Q: The target is a winged helix-turn-helix transcriptional regulator from Pelagicoccus, or possibly one domain of it.

Its sequence is: MVNRSSLDETFHALADPTRRAILEEIAKGDPTVGELGRPFAMSAPAISKHLKVLERAGLVTRVREGKVNRFRLNSECLEAACELMRDLSELWRDRDEAVEAENEVAPVVVEDDEMWKY

The starting design, a 70-residue minibinder, is: ERPPRAMRQIYEDFLEYIGPPASAEEVADIIRDSARILRIAESGRPAAEIASDLEGLAERFLAAIREERA

Predicted structure:
Amino acid sequence: MVNRSSLDETFHALADPTRRAILEEIAKGDPTVGELGRPFAMSAPAISKHLKVLERAGLVTRVREGKVNRFRLNSECLEAACELMRDLSELWRDRDEAVEAENEVAPVVVEDDEMWKY
Amino acid sequence: ERPPRAMRQIYEDFLEYIGPPASAEEVADIIRDSARILRIAESGRPAAEIASDLEGLAERFLAAIREERA
């Protein structure tokens, strides 16, 4: 079970667009810090700072390979965060229907597309 | 035209997890990018279904936010 503080750290790590781009590169292959430096026009220390945030959140694990570290995506951690994002949307869809019965300002119901069905 | 209340509440819940100051567009970007990364990281039906649901959520979220501003 993922507790709230672990999940807070995961979402915080995902909040930065540079960190998401780095994570995407890690998902494509298990790069070293040096290999990450090229696509981001960033120094190795700057990349390492982002990697530490991702690692602390559990999104990335460090694997020693000889004299260098490679970084691997923790897909279970990412999947759990994505499941929560999806579950929150489904929970609030169900609650919105219940809250609508509780005399909240009635939403406009539009029959022609997905966003307007409600 | 106002977006459904559910979408605004989802945005506010994500702000609680990701912390201020996140814009509504940043929340949608987080959702969309996370789905894309998940598709790259895992091939398989559960991950693909989760990613597909998130992509739809992000699109609906952005559409609703743009209409609120208009």

What is the site like?

A: It is mostly helical. Nonpolar target residues such as Phe11, Leu78, Met85 and Trp92 lie alongside charged ones such as Arg20, Glu24 and Arg86, facing the binder's three helices. All structures and changes in binding here come from computation, not measurement.

Q: What does I30V do in the binder's second helix?

A: Ile30 rests against the target's Ala15 and Arg20. Predicted binding is about the same with valine, so the start remains the working design. Valine only grazes those residues and the target's Leu14 and Met85, suggesting that snug packing here is not essential.

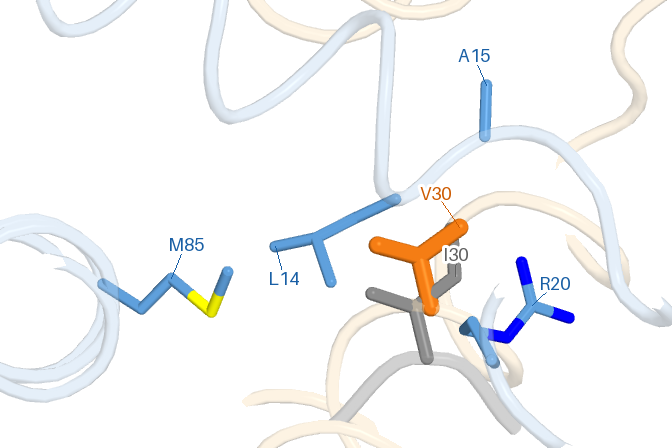
I30V is shown near target Leu14, Ala15, Arg20 and Met85, with the old side chain gray, the new one orange and target residues blue. In every panel, a dashed line is a polar contact in that particular model; some don't hold up in repeat predictions, and the text doesn't count them.

Q: And S34F, a turn further along?

A: Ser34 touches the target's Met85. The mutant is a poorer predicted binder. Phenylalanine reaches target Phe11, Leu14, Cys82 and Met85, but the binder shifts and its Ile37 loses target Arg20. The ring is probably too bulky to fit without disturbing its neighbours.

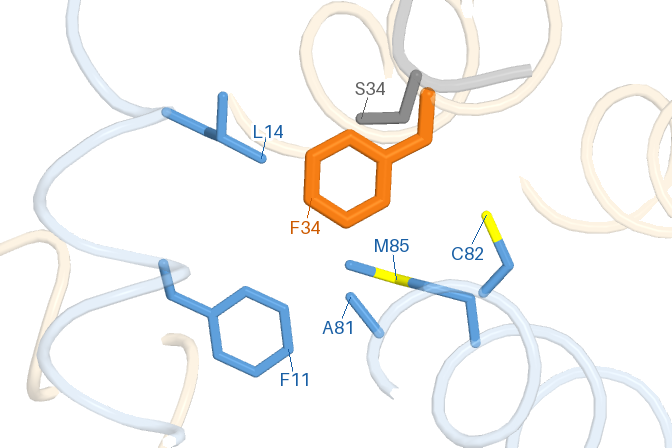
S34F is shown with target Phe11, Leu14, Cys82 and Met85.

Q: What about E42D, in the loop after that helix?

A: Glu42 hydrogen-bonds to the target's Ser75 and lies near the like-charged target Glu79. The mutant comes out level in the prediction and is not kept. The shorter aspartate loses Ser75 while staying near Glu79, so that hydrogen bond seems to contribute little.

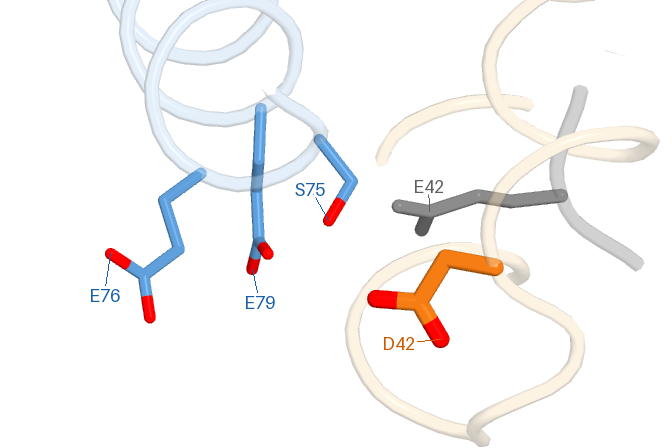
E42D is shown beside target Ser75, Glu76 and Glu79.

Q: How does I10F fare in the first helix?

A: Ile10 lies against the target's Ser89 and Trp92. Predicted binding is stronger, and I10F enters the working design. Phenylalanine meets target Leu88 and Ser89, while the binder's Ala6 picks up Trp92. The larger side chain may cover this stretch of target helix more fully.

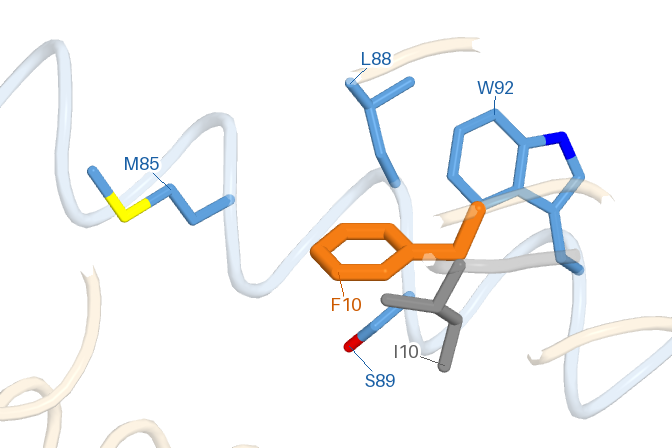
I10F is shown with target Met85, Leu88, Ser89 and Trp92.

Q: E49R reverses a charge in the third helix. What happens?

A: Glu49 only brushes the target's Arg86. This mutant comes out behind in the prediction. Arginine finds no lasting partner, and the binder's Ala41 loses target Leu73. A positive charge near Arg86 may be unfavorable, though the contacts do not settle the cause.

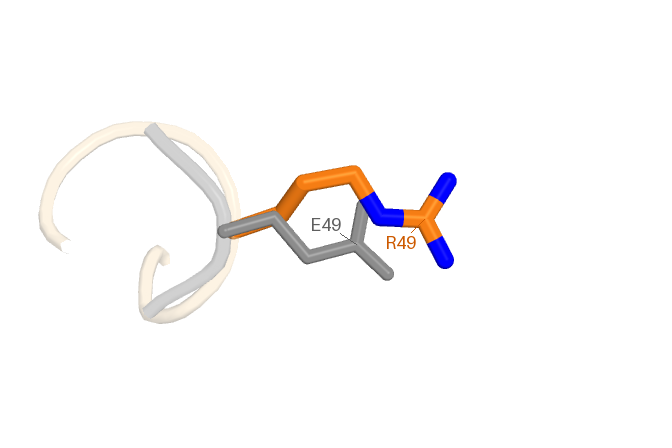
E49R is shown with no target residue close enough to draw.

Q: What comes of F14V?

A: The binder's Phe14, in the first helix, sits against target Phe11 and Met85. Predicted binding is essentially unchanged, and the working design stays. Valine makes no consistent contact, while the binder's Asp13 gains target Leu88, which may offset the loss. The ring appears dispensable.

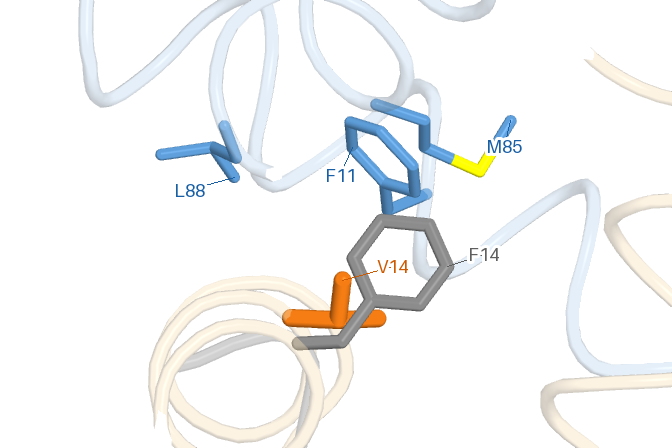
F14V is shown with target Phe11, Met85 and Leu88.

Q: And I37N, in the second helix?

A: Ile37 nestles among the target's Arg20, Leu23, Glu24 and Leu78. The mutant is a far poorer predicted binder, and it cannot be placed reliably on the target. Asparagine would probably bury a polar amide where isoleucine fits against two leucines and the carbon stems of charged side chains.

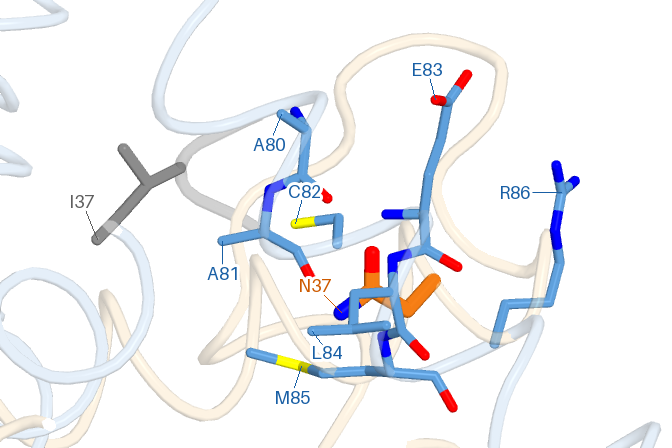
I37N is laid onto the earlier design's pose, with target residues Ala80 through Arg86 drawn.

Q: What does position 30 make of lysine, in I30K?

A: The binder's Ile30 still contacts target Ala15 and Arg20. Predicted binding is much weaker, with no trustworthy arrangement of the complex. Since valine is tolerated, the likely trouble is a long, positively charged side chain in a partly buried spot beside Arg20.

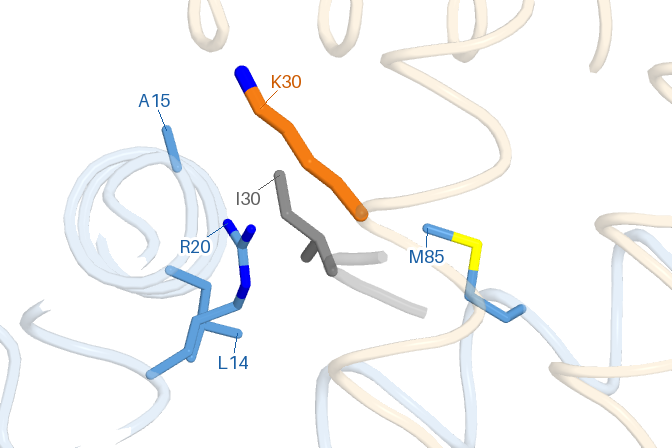
I30K is shown with target Leu14, Ala15, Arg20 and Met85.

Q: What about F10L+I30V+S34V+D53S, spread over all three helices?

A: Phe10 touches target Leu88 and Ser89, and Ile30 touches target Ala15 and Arg20. Ser34 now just skims target Leu14, Leu78, Cys82 and Met85, while Asp53 forms a salt bridge with target Arg86. The combination comes out behind in the prediction.

The binder's Leu10 has no stable contact, its Val30 keeps only Arg20, and its Val34 meets Leu14 and Met85. Its Ser53 still touches Arg86 but cannot make the salt bridge. The losses at positions 10 and 53 are plausible causes, but neither is isolated.

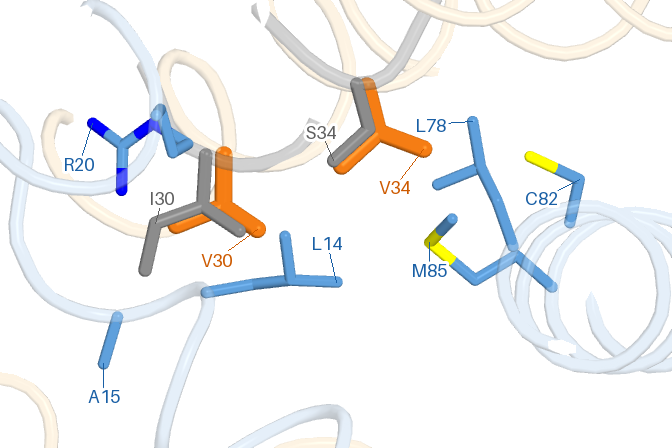
S34V and I30V are shown with target Leu14, Ala15, Arg20, Leu78, Cys82 and Met85.

Q: How does L57K do in the third helix?

A: Leu57 leans on the target's Ser89. With lysine, predicted binding is weaker. It keeps that contact and forms a salt bridge with target Glu90, but also approaches target Arg93. Repulsion and the loss of a nonpolar side chain may outweigh the new pairing.

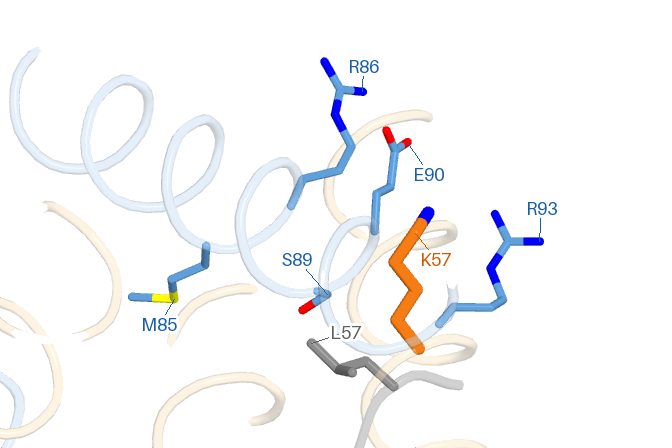
L57K is shown with target Ser89, Glu90 and Arg93.

Q: And P20E, in the loop after the first helix?

A: Pro20 has no regular contact with the target. The mutant is a better predicted binder, so P20E joins I10F in the working design. Glutamate itself only grazes target His12 and Ala15. However, the binder's Ile18 gains a backbone hydrogen bond to His12, and its Ile30 reaches target Leu14. Removing the rigid proline may let the loop settle closer.

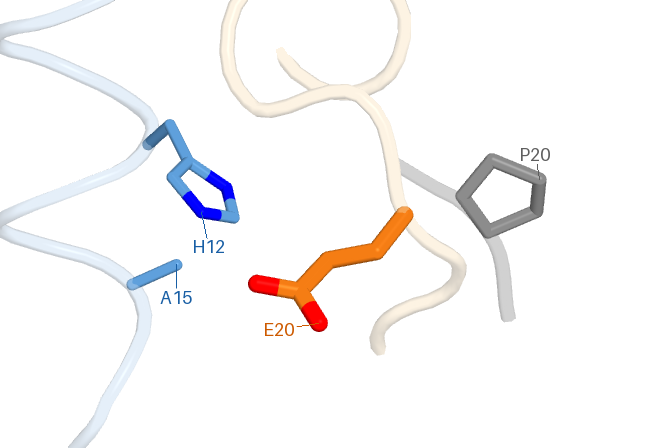
P20E is shown near target His12 and Ala15.

Q: What does I18F do nearby?

A: Ile18, at the end of the first helix, touches target Phe11 and Ala15 besides making that bond to His12. Predicted binding is weaker. Phenylalanine retains only Ala15, and other contacts go too, including binder Tyr17 with target Leu7 and binder Ile30 with target Arg20. The ring probably fits this corner poorly and nudges its neighbours away.

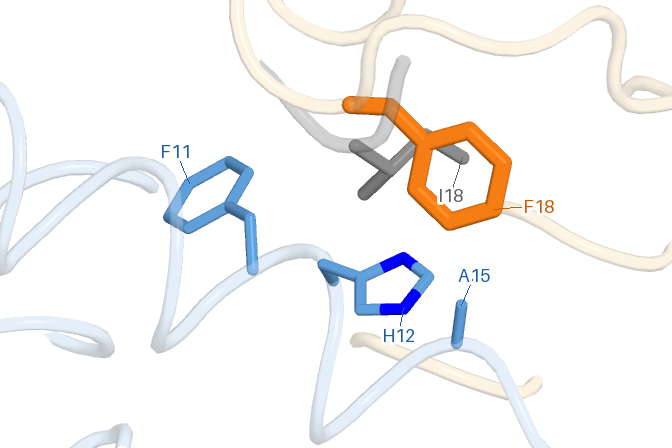
I18F is shown with target Phe11, His12 and Ala15.

Q: What about F14L?

A: The binder's Phe14 still rests on target Phe11 and Met85. This mutant comes out ahead in the prediction and becomes the working design. Leucine keeps both partners, and the binder's Phe10 gains Met85, although its Tyr17 and Ile18 lose contacts, including the bond to target His12. Leucine may reach where valine cannot while leaving more room than phenylalanine.

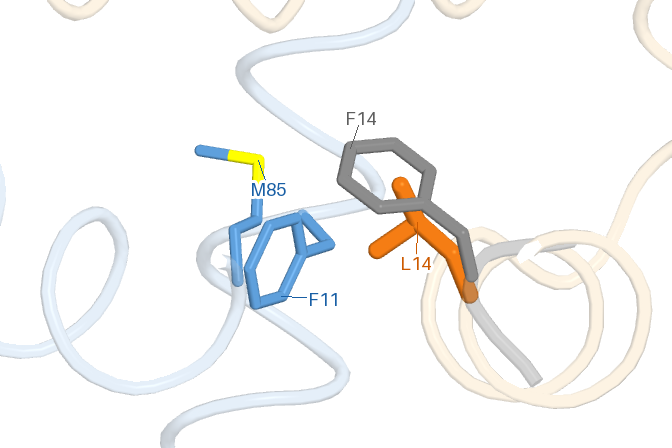
F14L is shown with target Phe11 and Met85.

Q: How does L14H+I18V+I31T+D33L fare?

A: In the binder's first helix, Leu14 contacts target Phe11 and Met85, and Ile18 now lightly brushes target Phe11, His12 and Ala15. In its second, Ile31 grazes target Met85, and Asp33 forms a salt bridge with target Arg20. The mutant falls far behind in the prediction, leaving no dependable structure to inspect. Adding polar groups near a nonpolar patch and removing a salt bridge could both hurt, but no single mutation can be blamed.

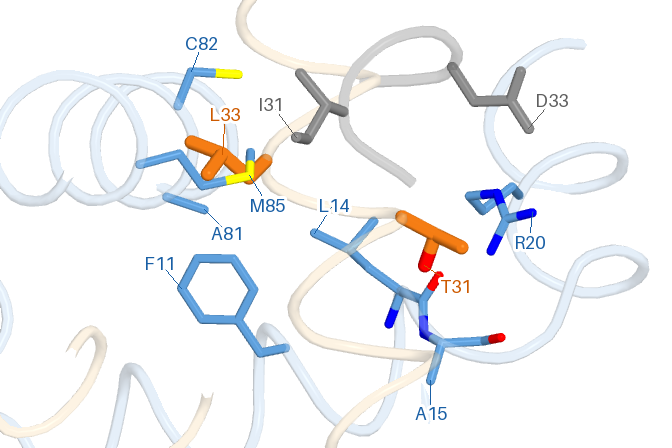
D33L and I31T are laid onto the earlier design's pose, with target residues including Phe11, Arg20 and Met85.

Q: And E1S+P4A+Q9G+A24P?

A: Gln9, in the first helix, lies against target Trp92. The binder's Glu1 and Pro4, near its tip, and Ala24, in its second helix, make no sustained contact. Predicted binding is stronger, and all four mutations enter the working design.

Gly9 makes a backbone hydrogen bond to Trp92, while the other three still lack firm contacts. The binder's Arg2 gains target Glu100 and its Tyr17 regains target Leu88, though its Ala6 loses a backbone hydrogen bond to target Asp96. The first helix may sit better, but the credit belongs to the set.

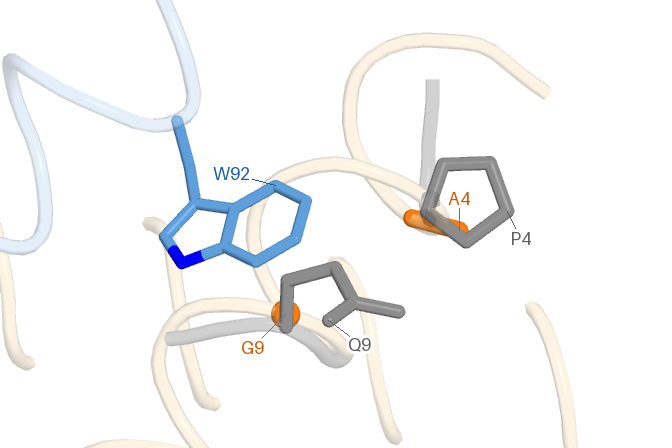
Q9G and P4A are shown with target Trp92.

Q: What happens with I18H?

A: The binder's Ile18 has only light contact with target Phe11, His12 and Ala15. Histidine makes it a much poorer predicted binder. The new ring rests on Ala15, and binder Phe10 gains target Trp92, but binder Leu14 and Ile31 both lose target Met85. As with phenylalanine, a ring here seems to disturb the surrounding packing, and histidine's polarity may add to the cost.

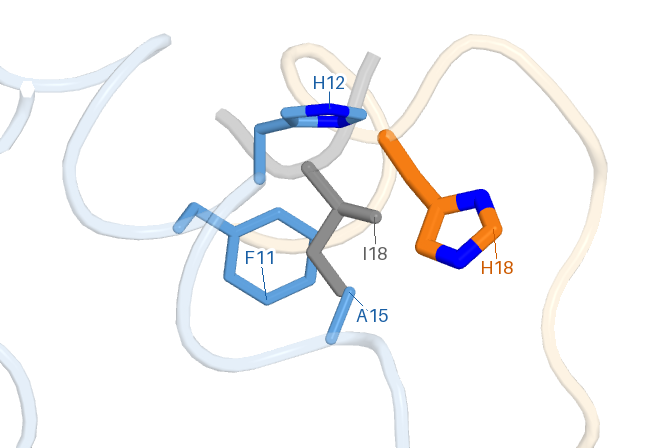
I18H is shown with target Phe11, His12 and Ala15.

Q: Which design is best overall?

A: It carries E1S+P4A+Q9G+I10F+F14L+P20E+A24P. It is a far better predicted binder than the start, and its interface is modelled with confidence.

Its sequence is: SRPARAMRGFYEDLLEYIGEPASPEEVADIIRDSARILRIAESGRPAAEIASDLEGLAERFLAAIREERA

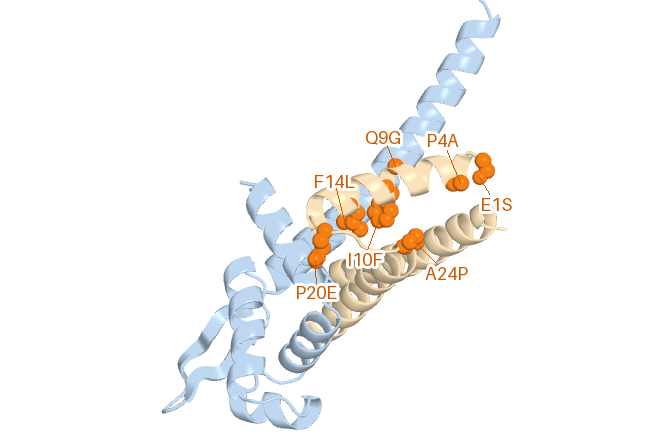
The whole final complex is shown with the target pale blue, the binder pale orange and side chains that differ from the start as orange spheres.

Q: What does this target want from a binder?

A: The predictions favor well-fitted nonpolar side chains over the target's Phe11, Met85 and Leu88, with phenylalanine at binder position 10 and leucine at 14. They also favor isoleucine at 18, isoleucine or valine at 30, and isoleucine at 37 against target Leu23 and Leu78. Glutamate is preferred to proline at 20, while glycine at 9 is supported only with its companion mutations.

Around that core, the modelled binder pairs its Asp33, Arg36 and Asp53 with target Arg20, Glu24 and Arg86, respectively. Its Tyr17, Leu38, Ile40, Ile50 and Leu54 add broad packing. None of these residues is varied alone, so their individual worth is uncertain.

The predictions disfavor rings at binder positions 18 and 34, polar asparagine at 37, and positive charge at 30, 49 or 57. Extra contacts, even a salt bridge, are not enough when the new side chain's size or charge suits its surroundings poorly.